The target was cyanate hydratase from Streptophytina: MEGGGGERAVGVVRRLMAAKAESRKSFSEIGEEAGLTNVYVAQLLRRQAQLKPETAPALRAAVPGLTDDLVALMMEPPFRSYHPDIVHEPAIYRLNEAVMHFGESIKEIINEEFGDGIMSAIDFYCSVDKVQGADGKDRVVVTFDGKYLPYSEQRSDHMMSRLTRKTS

The starting binder was a nanobody, numbered sequentially along its chain: QVQLVESGGGLVQAGGSLRLSCAASGIAVSEYSMAWYRQDPGKQRALVARILRSGRTNYDDSVKGRFTISRDNAKNTVHLQMNSLKPEDTAVYYCNALRVSLRLNYWGQGTQVTVSS

Predicted complex (target, then binder):
């Protein structure tokens, strides 16, 4: 079940990445053409995001190798996962380290400016940009832009699954 | 403050040429996807030509081979060379600067191009 679904997903991802390679475009170039963040383009082609019908025409224009059957597969709900070993990749664990090292300060500022809550990773935009610093050297900018979500007050009369629907 | 100022529009006879210019201030054109759009009366703006941050270009099929978009980073300008103009090229042309990752989208005020038969 998991192995069968995972093997089909790997095969589809290989075909999607081949279509990108044939286009000779970067994730950033595809994103600029399709109106998507570069990370989201990567998520679509890695089957970590679901392609919406309204987005498909622009993505297909940007990546001509996307066949009808690939587009249909991209519109199915994906199985979201990641390789456990990604935490050992230095480019990634440095981001985790930054979150942990600065995390208390980040939370304090969120509290002051928004309230007790979080930044959504569902209503969320992620991008990686190359910018030049004042010293002329390249800098990596990772943007996390997510909806502010306050914690709900867990009142028993608000537990919607336990509310009785009134009959007229 | 970001400004995009178009120039170079005007009246030209069919078969003629025009060179549109877009002078940018407040942004570096090298950091944006720069484009020219046209607007016909009663219609939404339509893409004519685009140059990505990488330098890759895209053209609407109706202008391929006749129009060339270019960018001059040193002068912070974008150009549209319009050759072999036809009466159907008559429209208001707008300069656009887009950076998807930052949700930044800027427009100029437009320049009229009129091609007489």
């Amino acid at each position: 079940m998991e192995g069968g679904g995972g093997e089909r997903a790997v095969g589809v991802v290989r075909r999607l990445m081949a279509a990108k390679a044939e286009s000779r475009k970067s994730f950033s170039e595809i994103g600029e053409e399709a109106g998507l963040t570069n990370v989201y383009v990567a998520q679509l082609l890695r089957r970590q995001a679901q392609l919406k019908p309204e987005t498909a025409p622009a993505l297909r224009a940007a990546v001509p190798g996307l066949t009808d059957d690939l587009v249909a597969l991209m519109m199915e709900p994906p199985f979201r996962s990641y390789h456990p070993d990604i935490v050992h990749e230095p480019a990634i664990y440095r981001l985790n380290e930054a979150v942990m090292h600065f995390g208390e300060s980040i939370k304090e500022i969120i509290n002051e400016e928004f309230g007790d809550g979080i930044m959504s990773a569902i209503d969320f935009y992620c991008s990686v940009d190359k910018v030049q610093g004042a010293d002329g050297k390249d800098r990596v900018v990772v943007t996390f832009d997510g909806k502010y979500l306050p914690y709900s007050e867990q009142r028993s009369d608000h537990m919607m699954s336990r509310l009785t629907r009134k009959t007229s | 403050q970001v400004q995009l100022v178009e120039s170079g529009g005007g009246l030209v006879q069919a078969g003629g040429s025009l060179r549109l210019s877009c002078a940018a201030s407040g942004i570096a054109v090298s950091e944006y996807s720069m484009a020219w759009y046209r607007q016909d009366p009663g219609k939404q703006r339509a893409l004519v030509a685009r140059i990505l941050r990488s330098g890759r270009t895209n053209y609407d099929d109706s202008v391929k081979g006749r129009f060339t978009i270019s960018r001059d980073n040193a002068k912070n300008t974008v150009h549209l060379q319009m050759n072999s103009l036809k009466p159907e090229d008559t429209a208001v042309y707008y300069c656009n600067a887009l950076r998807v990752s930052l949700r930044l989208n800027y427009w100029g005020q437009g320049t009229q191009v009129t091609v007489s038969s």

All structures and binding outcomes were computed by a model rather than measured.

## Mutant 1: V100->W

Changing V100 in the binder's CDR3 to tryptophan was predicted to be deleterious. Valine had rested against the target's loop residues G35 and L36, whereas the mutant could not be placed reliably. The indole was probably too bulky for a spot so close to the target's backbone.

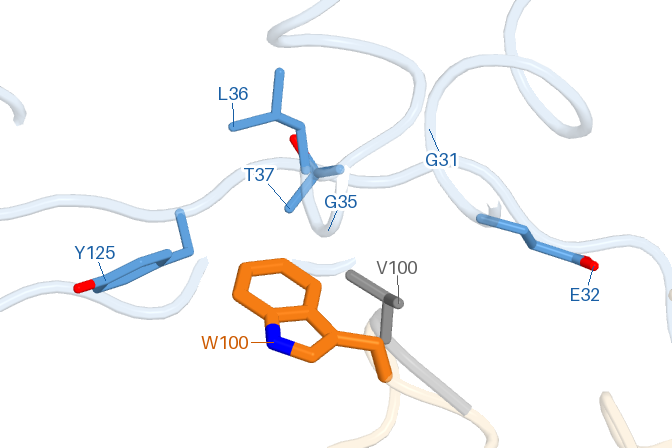
V100->W, with the old side chain in gray, the new one in orange and target residues G31, E32, G35, L36, T37 and Y125 in blue. Here and below, any dashes link polar atoms that lie close in one sampled model; the text follows the consensus of the predictions, so the two can differ.

## Mutant 2: R50->H

The CDR2 mutant R50->H scored far below the starting design. Arginine had only grazed the target's E32 and E33, and histidine left the binding arrangement uncertain. Such light contacts do not explain the large drop, although positive charge near two glutamates may have mattered.

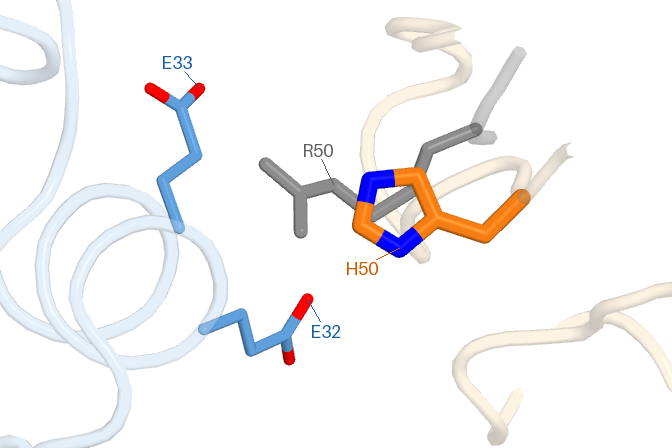
R50->H beside target residues E32 and E33.

## Mutant 3: S101->P

With S101->P in CDR3, the nanobody was predicted to bind worse. Serine had formed a hydrogen bond with D129 on a target strand, and no dependable complex emerged with proline. Proline lacks a hydroxyl and restricts the backbone, so it may have distorted the loop.

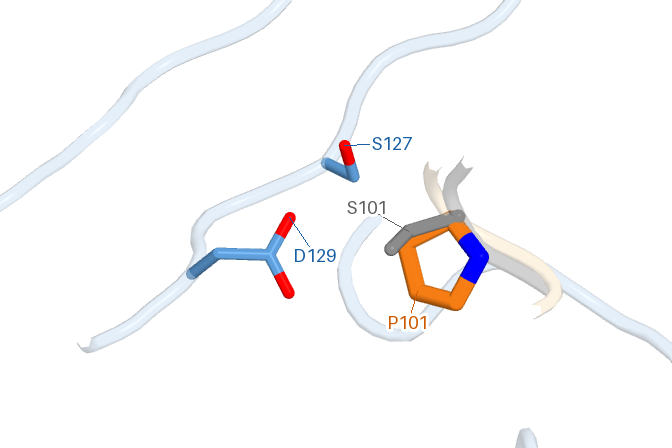
S101->P with target residues S127 and D129.

## Mutant 4: R56->N

R56->N in CDR2 gave a much poorer predicted binder. Arginine had engaged the target through a hydrogen bond to the R24 backbone, packing against K25 and a salt bridge with E29. The mutant had no well-defined placement, plausibly because asparagine lacks both the reach and the charge.

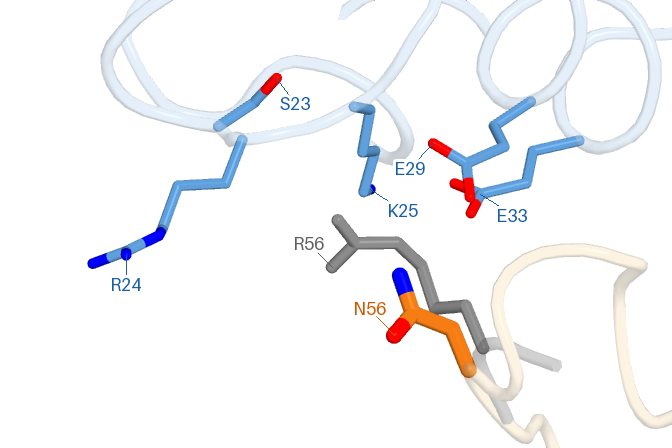
R56->N near target residues S23, R24, K25, E29 and E33.

## Mutant 5: L102->W

The CDR3 mutant L102->W was predicted to bind better than the start and became the working design. Leucine had made no lasting contact, while tryptophan hydrogen-bonded to the target's D129 and lay against its V131. An indole offers a broad nonpolar face and an NH donor, which appeared to suit these neighboring hydrophobic and acidic residues.

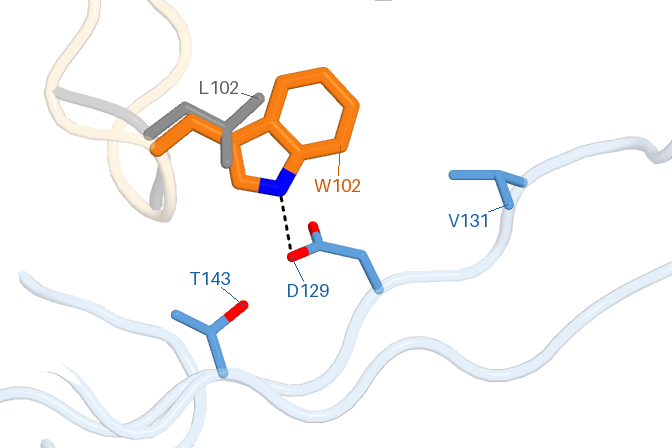
L102->W with target residues D129, V131 and T143.

## Mutant 6: L52->F

L52->F in CDR2 was predicted to be strongly deleterious. Leucine had nestled against E29, E32 and E33 on a target helix, where glutamate methylene groups can provide nonpolar surface. With phenylalanine the complex was uncertain, suggesting that a larger, flat ring fitted poorly.

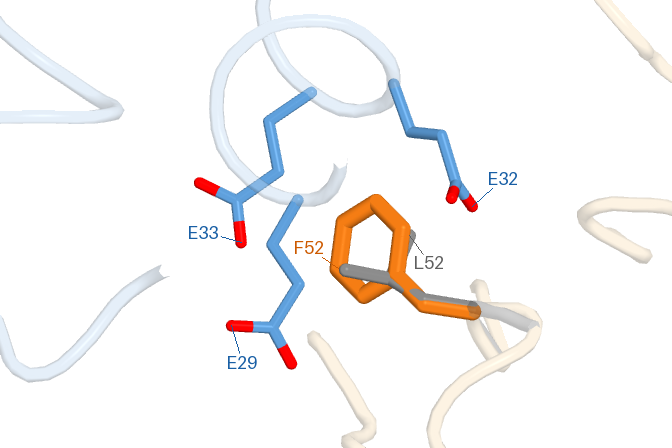
L52->F laid onto the earlier design's pose, with target residues E29, E32 and E33.

## Mutant 7: R56->E

The charge reversal R56->E scored far below the working design. Arginine's contacts with the target's R24, K25 and E29 gave way to a model with no trustworthy placement. Glutamate cannot form the salt bridge with E29 and would be expected to repel it.

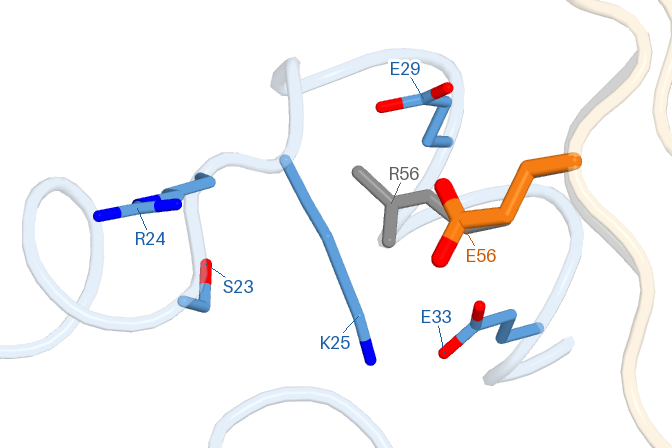
R56->E laid onto the earlier design's pose, with target residues S23, R24, K25, E29 and E33.

## Mutant 8: L52->H

The L52->H mutant was predicted to bind much worse. Leucine had sat against the target's E29, E32 and E33, but histidine, like phenylalanine, yielded no convincing complex. The two results suggested that this helix surface preferred a branched aliphatic side chain to a ring.

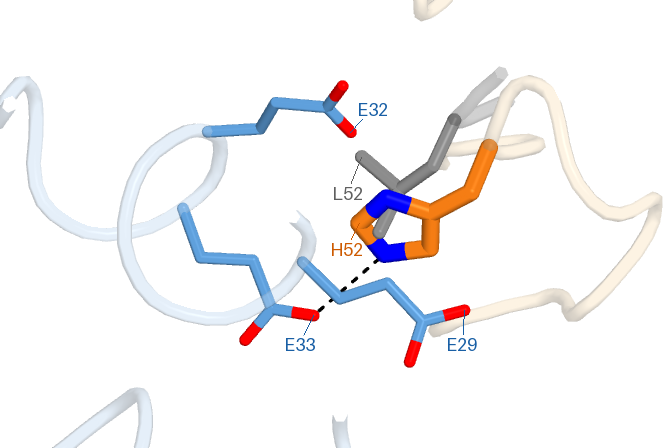
L52->H beside target residues E29, E32 and E33.

## Mutant 9: R99->H

R99->H in CDR3 was predicted to be beneficial and joined W102 in the working design. Arginine's salt bridge with the target's D129 was replaced by a glancing histidine contact, while the binder's V100 gained packing against the target's E32. The smaller residue may have let the loop settle better, outweighing the lost charge pair.

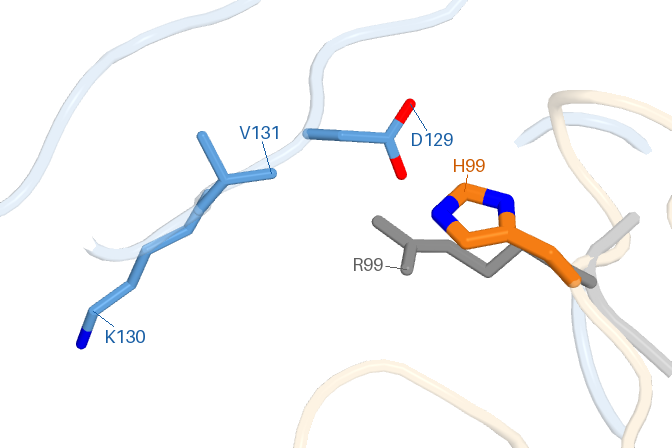
R99->H with target residues D129, K130 and V131.

## Mutant 10: R56->S

R56->S produced a far poorer predicted binder. Arginine had still been spanning the target's R24, K25 and E29, and the serine mutant could not be positioned with confidence. A short, neutral side chain presumably could not replace those interactions.

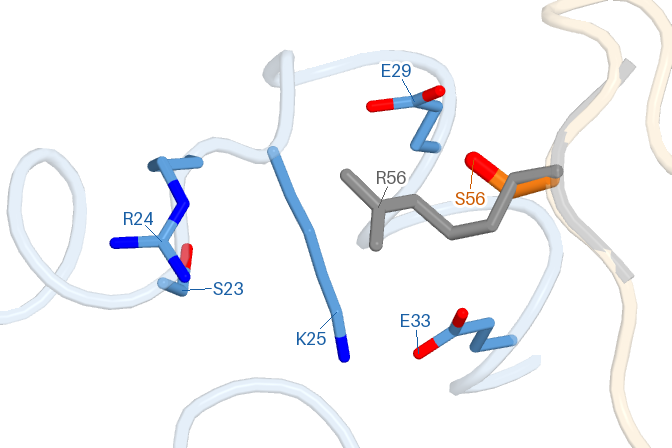
R56->S laid onto the earlier design's pose, with target residues S23, R24, K25, E29 and E33.

## Mutant 11: S54->L

With S54->L in CDR2, the nanobody scored far below the working design. Leucine kept serine's packing against the target's E29 but lost the hydrogen bond, and the binder's R56 stopped packing against that glutamate. The binder's W102 gained packing and a hydrogen bond with the target's D129, apparently too little to compensate. A small hydroxyl-bearing residue seemed the better partner for the E29 carboxylate.

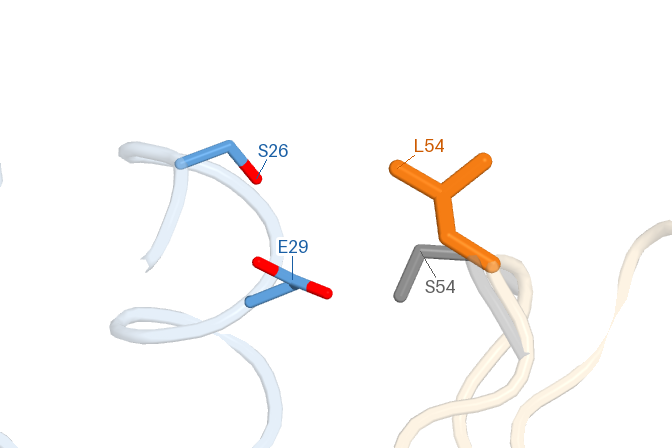
S54->L near target residues S26 and E29.

## Mutant 12: S101->G

S101->G gave a better predicted binder and was carried forward with H99 and W102. Serine's hydrogen bond to the target's D129 disappeared, and glycine only brushed the target's T37 and S127. Elsewhere, the binder's W102 regained its hydrogen bond to D129, and the binder's S33 in CDR1 came to rest against the target's E32 as the binder's V100 lost that contact.

Proline had also removed the hydroxyl, with the opposite outcome. Backbone freedom therefore seemed to matter more here than serine's hydrogen bond.

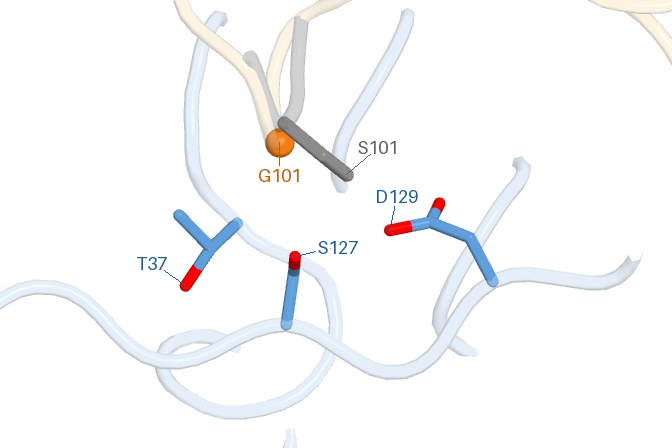
S101->G with target residues T37, S127 and D129.

## Mutant 13: W102->R

The W102->R mutant was predicted to bind worse than the working design. Tryptophan had been hydrogen-bonding to the target's D129 and T143 and packing against its D129 and V131, whereas arginine merely skimmed V131. A nearby acid did not guarantee a salt bridge, and the shape of the indole probably counted for more than charge.

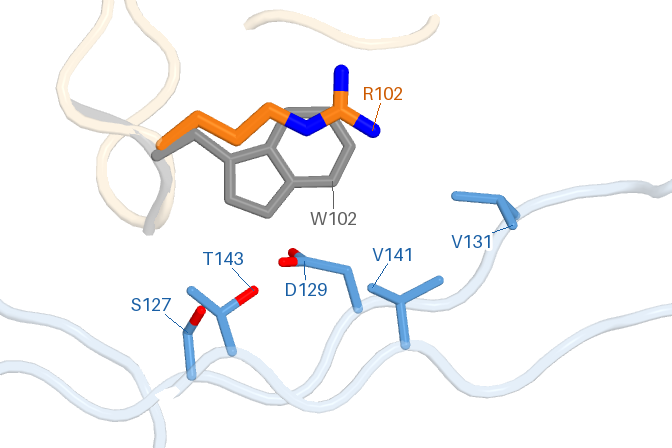
W102->R among target residues S127, D129, V131, V141 and T143.

## Mutant 14: R103->Y

R103->Y in CDR3 was predicted to be highly deleterious. Arginine had lain against the target's Y125 and formed a salt bridge with its D145, but tyrosine held no persistent contact. The binder's W102 also lost its packing against the target's V131, although the binder's V100 regained contact with the target's E32. Arginine had likely helped anchor this part of the loop.

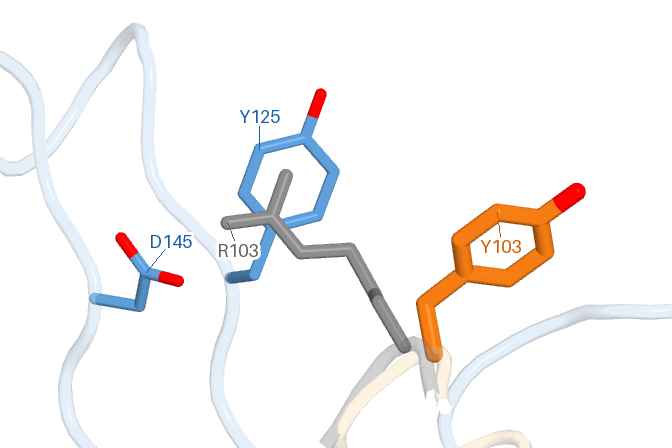
R103->Y beside target residues Y125 and D145.

## Mutant 15: R56->I

R56->I scored below the working design and was not kept. Isoleucine still packed against the target's E29 but lost the salt bridge and the contacts with the target's R24 and K25. The binder's G101 gained a backbone hydrogen bond to the target's S127, while the binder's N58 stopped packing against the target's E33. The retained packing might explain why the drop was milder than with asparagine, glutamate or serine, though those changes were made on earlier designs.

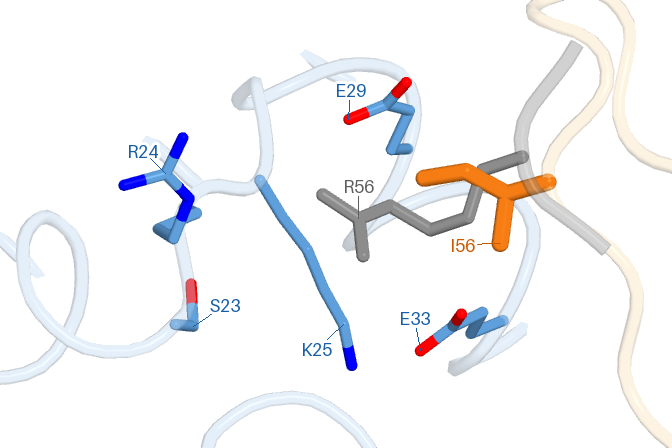
R56->I near target residues S23, R24, K25, E29 and E33.

## The final design

The best design carried R99->H + S101->G + L102->W and was predicted to bind far better than the start, with a confidently modelled interface.

Its sequence was: QVQLVESGGGLVQAGGSLRLSCAASGIAVSEYSMAWYRQDPGKQRALVARILRSGRTNYDDSVKGRFTISRDNAKNTVHLQMNSLKPEDTAVYYCNALHVGWRLNYWGQGTQVTVSS

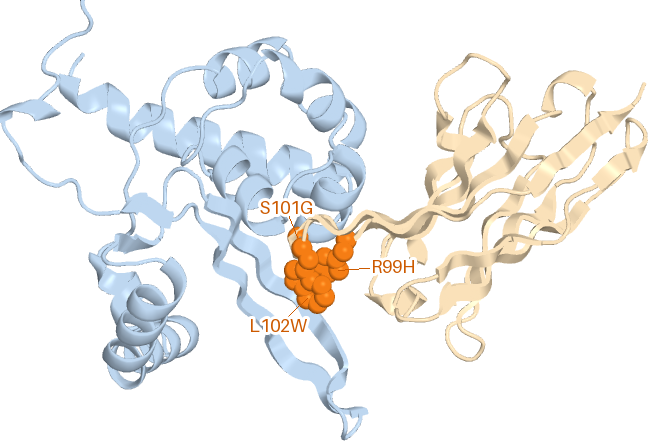
The whole final complex, with the target in pale blue, the binder in pale orange and the side chains that differ from the start as orange spheres.

## What the target wanted

Against the target's acidic helix at E29, E32 and E33, the predictions favored leaving CDR2 intact: an aliphatic L52, a small hydrogen-bonding S54, and long, positive side chains at R50 and R56. The binder's R53 formed salt bridges with the target's E32 and D129, and the binder's N58 hydrogen-bonded to the target's E33, but neither position was varied.

In CDR3, they favored a compact V100 against the target's loop and, facing its strands, histidine over arginine at 99, a flexible G101, an aromatic hydrogen-bond donor at W102, and a positive R103 paired with the target's D145. They argued against rings at binder positions 50, 52, 100 and 103, leucine at 54, proline at 101, arginine at 102, and neutral or acidic replacements for R56.